Antibody replacements against a RelE/ParE family toxin

The surface this antibody Fv covers is a mix of loops, strands and helices, with several arginines and a patch of aromatic residues and prolines. It belongs to a bacterial RelE/ParE family toxin of a type II toxin-antitoxin system, possibly just one domain. All structures and outcomes here are computed, and nothing about binding has been measured.

Target: MTQAWQVVFYELPSGRCPVAEFITAQSKSDQALILAELDELQAFGPFPRGNKLRPLRGRLWELRFRGSRCPYRFLFFRASERKIVVVHAFCKQSRKTPQRDLELALRRMREYLSRN

Starting binder: VH: DVQLQESGPSLVKPSQTLSLTCSVTGDSNGRDNWSWIRKFPGNRLEYMGYVYGPDYTDYNPSLKSRISITRDTSKNQYYLDLNSVTTEDTATYYCANLYDYYWGQGTLVTVSA VL: DIVLTQSPATLSVTPGNSVSLSCRASQSISLDLHWYQQKSHESPRLLIKYASTLQSGIPSRFSGSGSGTDFTLSINSVETEDFGMYFCQQEYTNHYTFGGGTKLEIK

Here is the predicted structure of the unmutated complex.
């Protein structure tokens, strides 16, 4: 029995939503591309297909795709009740995910999972 | 609530394949990540690997040449196959979901001639 | 692999007293350390996740602390139901590893 997946964005304790801020800072054409990629993630779930989804560390995964300005990375994890929680997004400058971005995403994931 | 039950033979001869089944009931959320862990005599625990989604697997490198974890979504069953066993594979085998911390009761498998 | 070393191997305690159990990692694992309890003939039960977050349904006499390489599980005023094995587990890498365990037994 399959429920639909839901993509949600992590909110800081302050109520700010860094992923939403990142998306709105991109060009309108890249915003449309990003939303289409997130819609695809929601429609097909957080499972590997092609080379768009990669495991990083622990429960953390990376959605990757190229936009007009940069190779985008959206870091996410699967939470309870079929939620895909996107914790961090950035424009990749090197081949490897920077340690700073990885640690930030892991910190947010741990904070989210501790709220219950 | 979610329940996991391991089943399979309790005795396997050396060089044979150890095959176990994990049956999952009560999983209304449709969890997709299932792991196998074993506990040796002397209480040492070893993570063996997991299956995630339709066909993604990740195995402990020490077992990679001998292990296969598969699934049958229509039956909510997950399978462990461990090839070419020796007496050192004698252990209690658990299936688990390590994201939501559900564990089966475990099944003791003895490898003996 | 990341090695988790638990000490002591056995800890004898009189009910009512408090204890601390140690788990040391061979490299920094940040906060990615979980504590489990396993009683005889039972499956492991999660006590603490991510070093210090108490799992729902676990008595508040259990607490966890630490980060990096050194982690502690504390039990304030041990009860008879607390005797059994305690394991730490790291989630820092996808190749999870477990500590060797600490047996908590009645003195």
């Amino acid at each position: 029995m399959t429920q639909a997946w839901q993509v949600v964005f992590y909110e800081l304790p302050s109520g700010r939503c860094p992923v939403a801020e990142f998306i709105t800072a991109q060009s309108k054409s890249d915003q449309a591309l990003i939303l289409a990629e997130l819609d695809e993630l929601q429609a097909f779930g957080p499972f590997p297909r092609g080379n768009k989804l990669r495991p990083l560390r622990g429960r953390l995964w990376e959605l990757r795709f190229r936009g007009s300005r940069c190779p985008y990375r959206f870091l996410f994890f699967r939470a309870s009740e079929r939620k895909i929680v996107v914790v961090h997004a950035f424009c990749k400058q090197s081949r490897k995910t920077p340690q700073r971005d990885l640690e930030l995403a892991l910190r947010r994931m741990r904070e989210y999972l501790s709220r219950n | 609530d979610v329940q996991l039950q391991e089943s399979g033979p309790s005795l396997v001869k050396p060089s044979q394949t150890l095959s176990l089944t994990c049956s999952v009931t009560g999983d209304s959320n449709g969890r997709d990540n299932w792991s196998w862990i074993r506990k040796f005599p002397g209480n040492r625990l070893e993570y063996m690997g997991y299956v995630y989604g339709p066909d993604y697997t990740d195995y402990n490198p020490s077992l990679k040449s001998r292990i296969s974890i598969t699934r049958d979504t229509s039956k909510n069953q997950y399978y462990l196959d461990l090839n070419s066993v020796t007496t050192e594979d004698t252990a209690t085998y658990y299936c688990a979901n390590l994201y939501d911390y559900y564990w089966g009761q475990g099944t003791l498998v003895t490898v003996s001639a | 692999d990341i090695v988790l070393t638990q000490s002591p191997a056995t800890l004898s305690v009189t009910p009512g007293n408090s204890v601390s159990l140690s788990c040391r990692a061979s490299q920094s694992i940040s906060l990615d350390l979980h504590w489990y309890q396993q009683k005889s003939h039972e499956s492991p039960r999660l006590l603490i996740k991510y070093a210090s977050t108490l799992q729902s349904g676990i008595p508040s006499r259990f607490s966890g602390s630490g980060s990096g390489t050194d982690f502690t599980l504390s039990i304030n005023s041990v009860e008879t139901e607390d005797f059994g094995m305690y394991f730490c587990q790291q989630e820092y890498t996808n190749h999870y590893t477990f500590g060797g365990g600490t047996k908590l037994e009645i003195k």

Numbering runs sequentially along each chain. Binder residues are marked heavy or light, and unmarked residues are the target's. Each step modifies the incumbent, the best design so far, and is compared with it.

Step 1. Problem: What happens when heavy G30S, heavy G53S and light T93D are made together? Solution: The modelled interface improves, and this design becomes the incumbent. In CDR-H1, heavy S30 rests against E81, replacing the glycine's backbone hydrogen bond to R82. In CDR-H2, heavy S53 packs on F47, which glycine only grazed, while light D93 in CDR-L3 loses a faint contact with G58. Heavy Y56 also reaches P55, and heavy D100 forms a salt bridge with R78. No single replacement can take the credit.

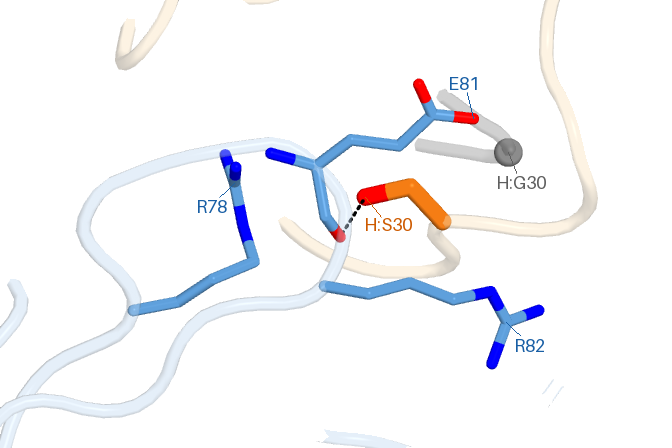
Heavy G30S beside R78, E81 and R82, with the old side chain gray, the new one orange and target residues blue. Only one of the repeated predictions is pictured each time, with dashes for its possible hydrogen bonds; only those that persist from model to model count as bonds in the text.

Step 2. Problem: How does heavy D32G, in CDR-H1, fare? Solution: It is expected to reduce affinity greatly. The aspartate lies against R78 and forms a salt bridge with it, whereas the glycine variant cannot be placed on the target with confidence. Losing the charge, and perhaps loosening the loop, may remove an anchor.

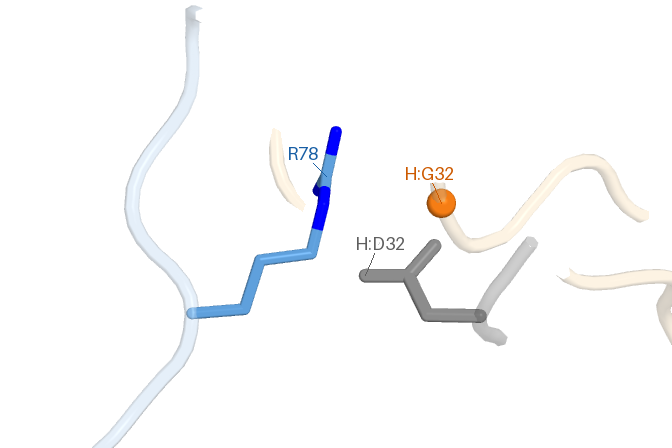
Heavy D32G with target R78.

Step 3. Problem: What follows from light N94W in CDR-L3? Solution: Computed binding goes down sharply. The asparagine hydrogen-bonds to the backbone of G58, and tryptophan instead packs against P55 and W61. Added nonpolar contact seems a poor exchange for a small polar group fitted to the target's loop.

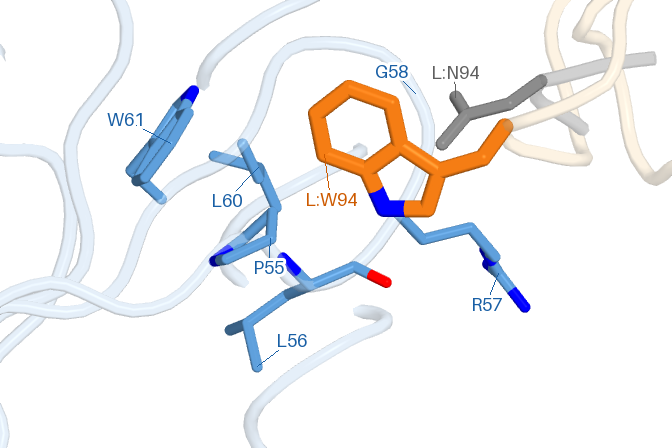
Light N94W near P55, G58 and W61.

Step 4. Problem: What does heavy S53G, a return to the starting residue, do? Solution: Computed binding goes up, giving a new incumbent. Serine packs on F47, while glycine only brushes F47 and P48. Heavy N29 now meets F47, although heavy Y52 loses its hydrogen bond to the P46 backbone. Glycine may let the loops settle better, and the first step's gain probably comes from its other replacements, which stay.

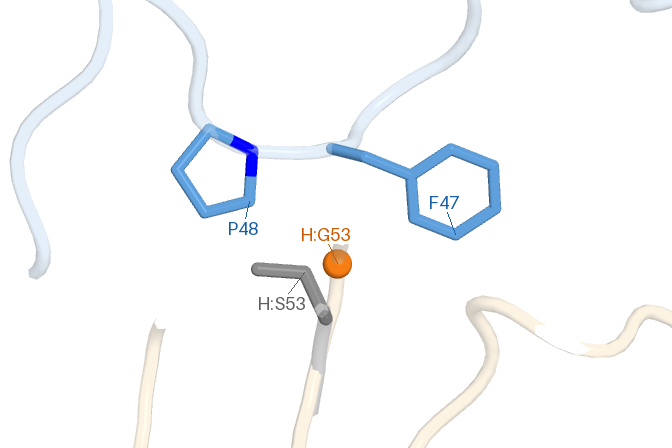
Heavy S53G beside F47 and P48.

Step 5. Problem: What is the effect of heavy Y99F in CDR-H3? Solution: The modelled interface is about as good, so the incumbent stands. Both residues pack on R59 and hydrogen-bond to it through their backbone. Contact with R78 goes, while heavy Y52 and light Y50 gain hydrogen bonds to P46 and R59, respectively. The hydroxyl looks dispensable.

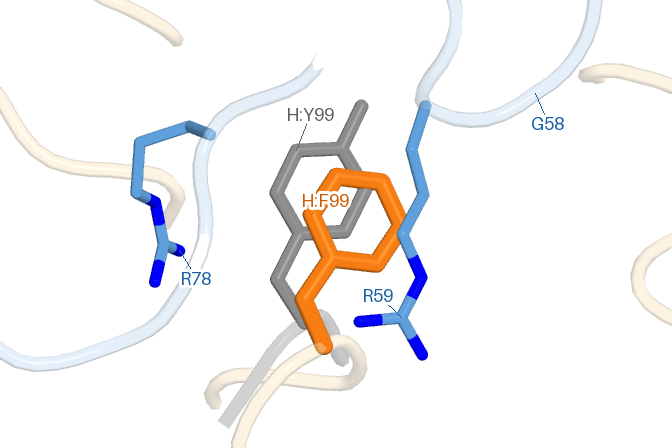
Heavy Y99F with G58, R59 and R78.

Step 6. Problem: Where does heavy D32N leave the design? Solution: The modelled interface deteriorates severely. The salt bridge to R78 is no longer possible, and no reliable pose emerges. Asparagine keeps roughly the size of aspartate yet fares like glycine, which points to the negative charge as the requirement.

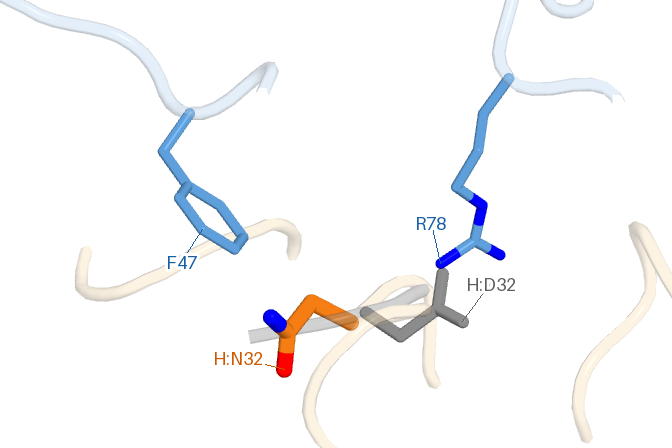
Heavy D32N near F47 and R78.

Step 7. Problem: And heavy Y52F, in CDR-H2? Solution: This replacement is expected to reduce affinity. Tyrosine lies on F47, P48 and W61, and phenylalanine trades F47 for P46. Despite gains elsewhere, heavy N29 also leaves F47, and heavy D27 loses a salt bridge with R82. The incumbent's tyrosine shows no steady hydrogen bond, so altered seating of the loops is the likelier cause.

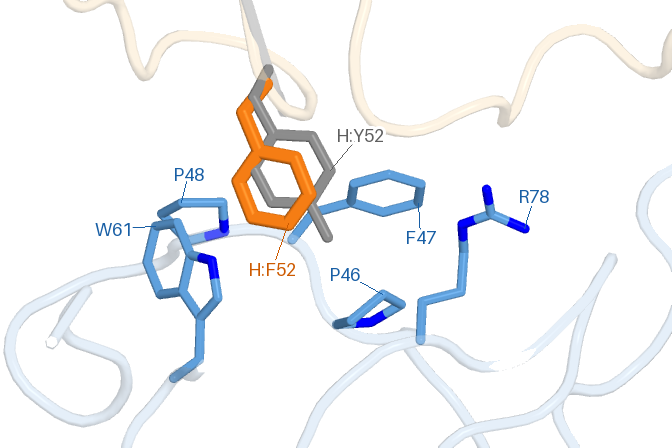
Heavy Y52F among P46, F47, P48 and W61.

Step 8. Problem: What comes of light L31W in CDR-L1? Solution: Computed binding holds level, and the leucine stays. Tryptophan keeps the packing on helical R110 and adds a hydrogen bond to S114. However, light Y50 shifts from R110 to S114, and light T53 moves its hydrogen bond to the S114 backbone. The contacts appear redistributed without net benefit.

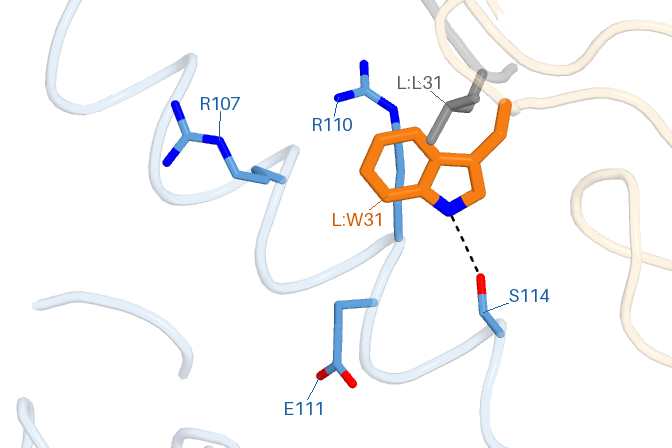
Light L31W beside R110 and S114.

Step 9. Problem: How does the design respond to heavy N29D in CDR-H1? Solution: The replacement is expected to enhance affinity and joins the incumbent. Asparagine packs only on F47, while aspartate also meets Q3 and hydrogen-bonds to W5. Heavy R31 gains a hydrogen bond to the F44 backbone. A carboxylate is a good acceptor for tryptophan's ring NH and may help organize this loop.

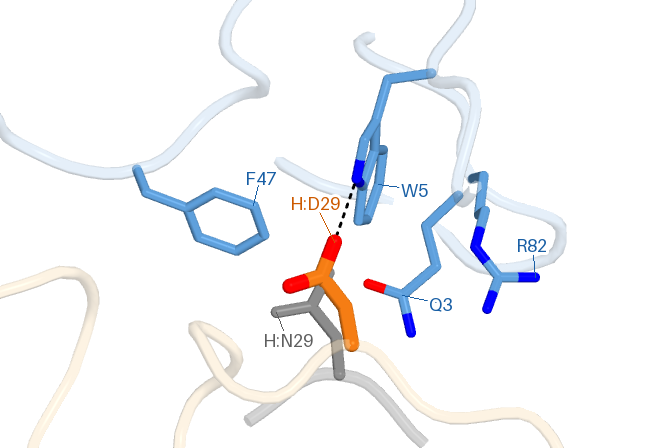
Heavy N29D with Q3, W5, F47 and R82.

Step 10. Problem: What about heavy D29S? Solution: Computed binding goes down. Serine only skims Q3 and R82, giving up the W5 hydrogen bond and F47 packing, and heavy R31 releases F44. It is probably too short, and too weak an acceptor, to stand in for aspartate.

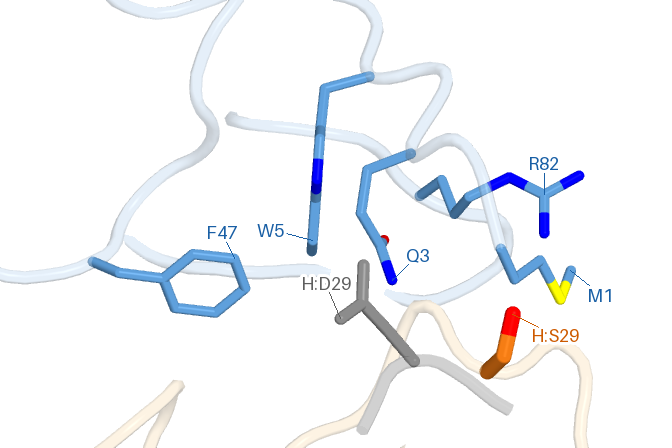
Heavy D29S near Q3, W5, F47 and R82.

Step 11. Problem: What results from combining heavy Y52W, heavy Y56W and light Y50E? Solution: The modelled interface deteriorates greatly. Heavy W52 adds P46 and R78 to the tyrosine's partners, and heavy W56 keeps P48, P55 and W61. In CDR-L2, light E50 retains L113 but leaves R110, while light K49 loses its hydrogen bond to the L113 backbone. Either crowding by the larger rings or poorer cover of the helix could be responsible.

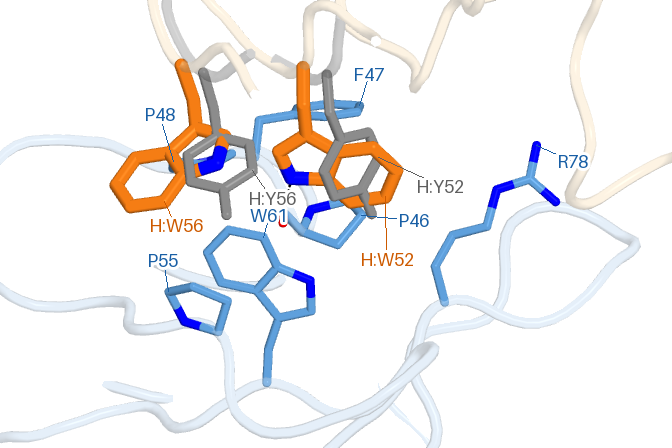
Heavy Y52W and Y56W with F47, P48, P55 and W61.

Step 12. Problem: How does heavy L98M, in CDR-H3, compare? Solution: Expected affinity is essentially unchanged, and the incumbent remains. Both hydrophobic side chains make only glancing contact with R59, so the target probably has little chance to tell them apart.

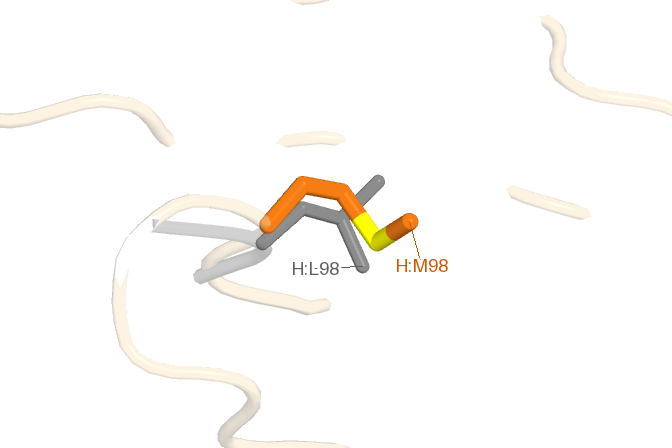
Heavy L98M, with no target residue close enough to draw.

Step 13. Problem: What does light L54I do in CDR-L2? Solution: Computed binding stays about the same, so leucine is kept. Its backbone hydrogen-bonds to N116, whereas isoleucine has no lasting contact. That bond, at the target's very end, seems to contribute little.

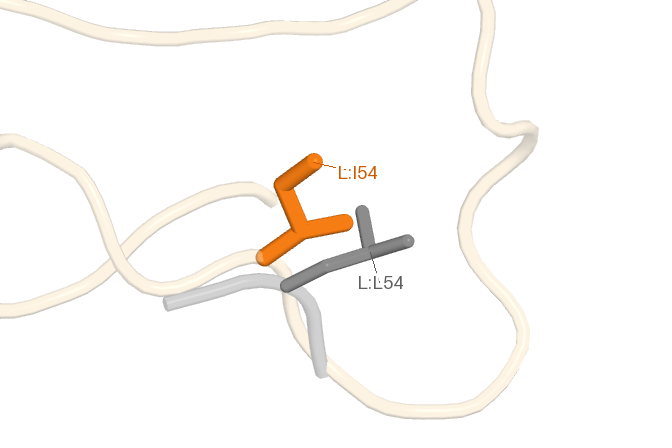
Light L54I, with no target residue within drawing range.

Step 14. Problem: What happens with heavy R31L in CDR-H1? Solution: The modelled interface deteriorates. Arginine hydrogen-bonds to the F44 backbone and lies on F47, but leucine holds neither. Heavy D32 and heavy P54 move onto F47, while heavy D27 loses R82 and heavy D29 loses W5 and F47. The arginine appears to support its neighbours' contacts.

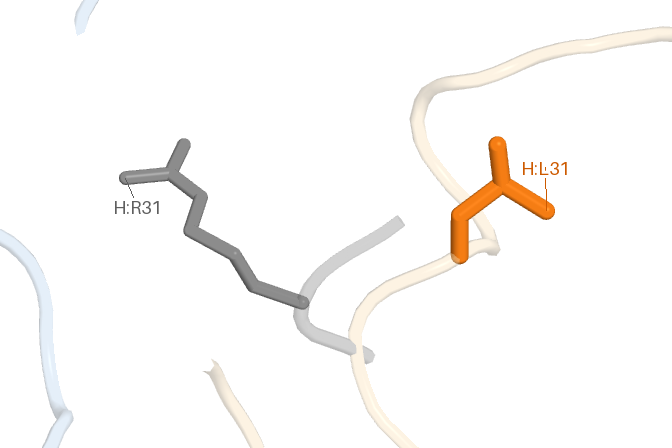
Heavy R31L, the old binder laid onto the new pose, with no target residue near enough to draw.

Step 15. Problem: How does heavy R31P turn out? Solution: It is expected to reduce affinity. Proline packs on W5 and F47 but cannot donate a hydrogen bond to F44. Heavy D29 shifts from W5 and F47 to R82, and heavy D27 loses its salt bridge. Packing alone seems insufficient here.

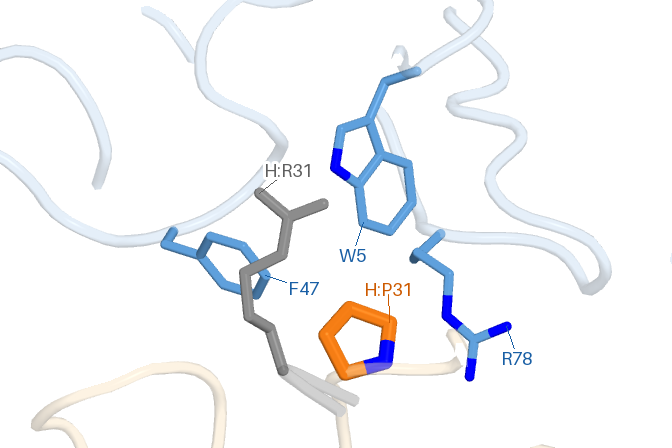
Heavy R31P with W5, F47 and R78, the old binder laid onto the new pose.

Step 16. Problem: What is the result of heavy D29I? Solution: Computed binding goes down steeply. Isoleucine keeps none of the contacts with Q3, W5 and F47. Heavy R31 loses its bond to F44, and light K49 its bond to N116. A branched hydrocarbon cannot accept the hydrogen bond from W5 and may also distort the loop.

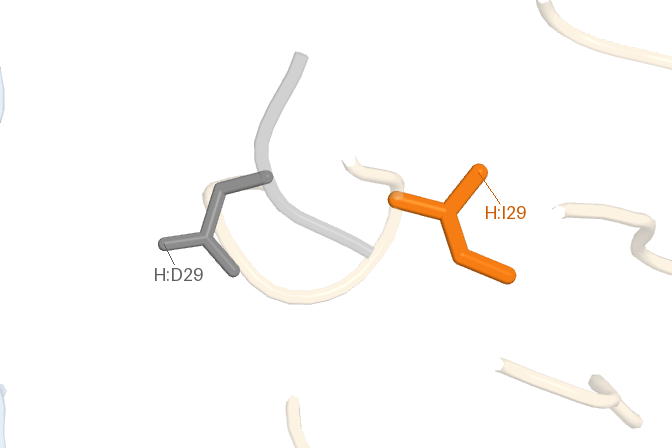
Heavy D29I, the old binder laid onto the new pose, with no target residue in drawing range.

Step 17. Problem: What do heavy D29V, heavy R31Y and light H95N do together? Solution: The modelled interface deteriorates. Heavy V29 loses hold of the target, heavy Y31 exchanges F44 and F47 for packing on Q3, W5 and R82, and heavy D27 loses its salt bridge. Light position 95, in CDR-L3, has no steady contact either way. Earlier steps cast suspicion on the heavy replacements, but their shares cannot be separated.

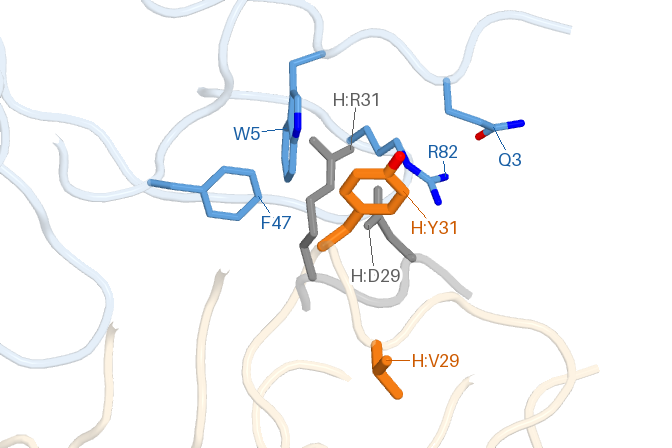
Heavy R31Y and D29V near Q3, W5, F47 and R82, the old binder laid onto the new pose.

Step 18. Problem: Where does heavy R31D lead? Solution: A large reduction in affinity is expected. Aspartate still touches F47 but loses the bond to F44, and again heavy D27 and heavy D29 lose their polar partners. Beyond removing a donor, it puts another negative charge into an acidic loop, which may explain the size of the loss.

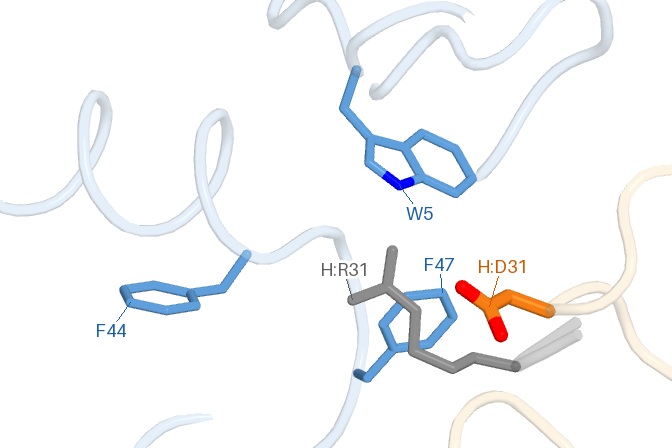
Heavy R31D beside W5, F44 and F47.

The best design overall is the incumbent from step 9, carrying heavy N29D, heavy G30S and light T93D. Its computed binding is far above that of the start, and its interface is predicted with confidence.

Final binder: VH: DVQLQESGPSLVKPSQTLSLTCSVTGDSDSRDNWSWIRKFPGNRLEYMGYVYGPDYTDYNPSLKSRISITRDTSKNQYYLDLNSVTTEDTATYYCANLYDYYWGQGTLVTVSA VL: DIVLTQSPATLSVTPGNSVSLSCRASQSISLDLHWYQQKSHESPRLLIKYASTLQSGIPSRFSGSGSGTDFTLSINSVETEDFGMYFCQQEYDNHYTFGGGTKLEIK

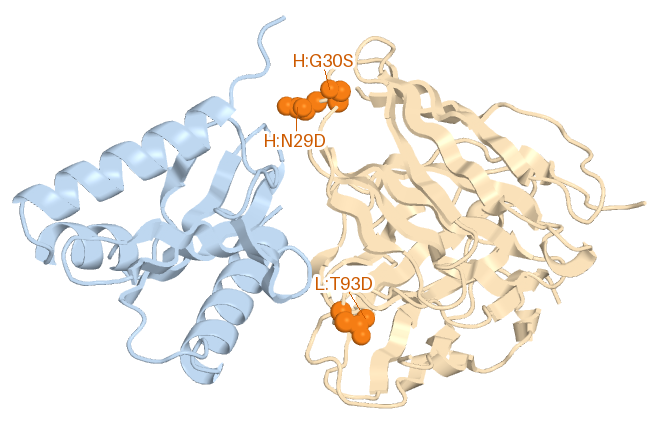
The whole final complex, with the target pale blue, the binder pale orange and side chains that differ from the start as orange spheres.

What does this target want? The predictions favor a precisely arranged CDR-H1: a negative charge at heavy 32 for R78, aspartate at heavy 29 for W5, and arginine at heavy 31 to reach the F44 backbone and lie on F47. They also favor tyrosine at heavy 52 on the F47, P48 and W61 patch, glycine beside it at heavy 53, and the small, polar light N94 against G58.

Heavy Y56 and light Y50 provide further aromatic packing, though neither is tested alone. Salt bridges from heavy D27 to R82, heavy D100 to R78, light E91 to R59 and light D32 to R110 suit this basic surface but go untested. Heavy 98, heavy 99, light 31 and light 54 tolerate the replacements tried, without gain. The predictions argue against neutralizing heavy 32, placing a hydrophobic residue at heavy 29, replacing heavy R31, especially with an acid, and trading the hydrogen bond of light N94 for bulk.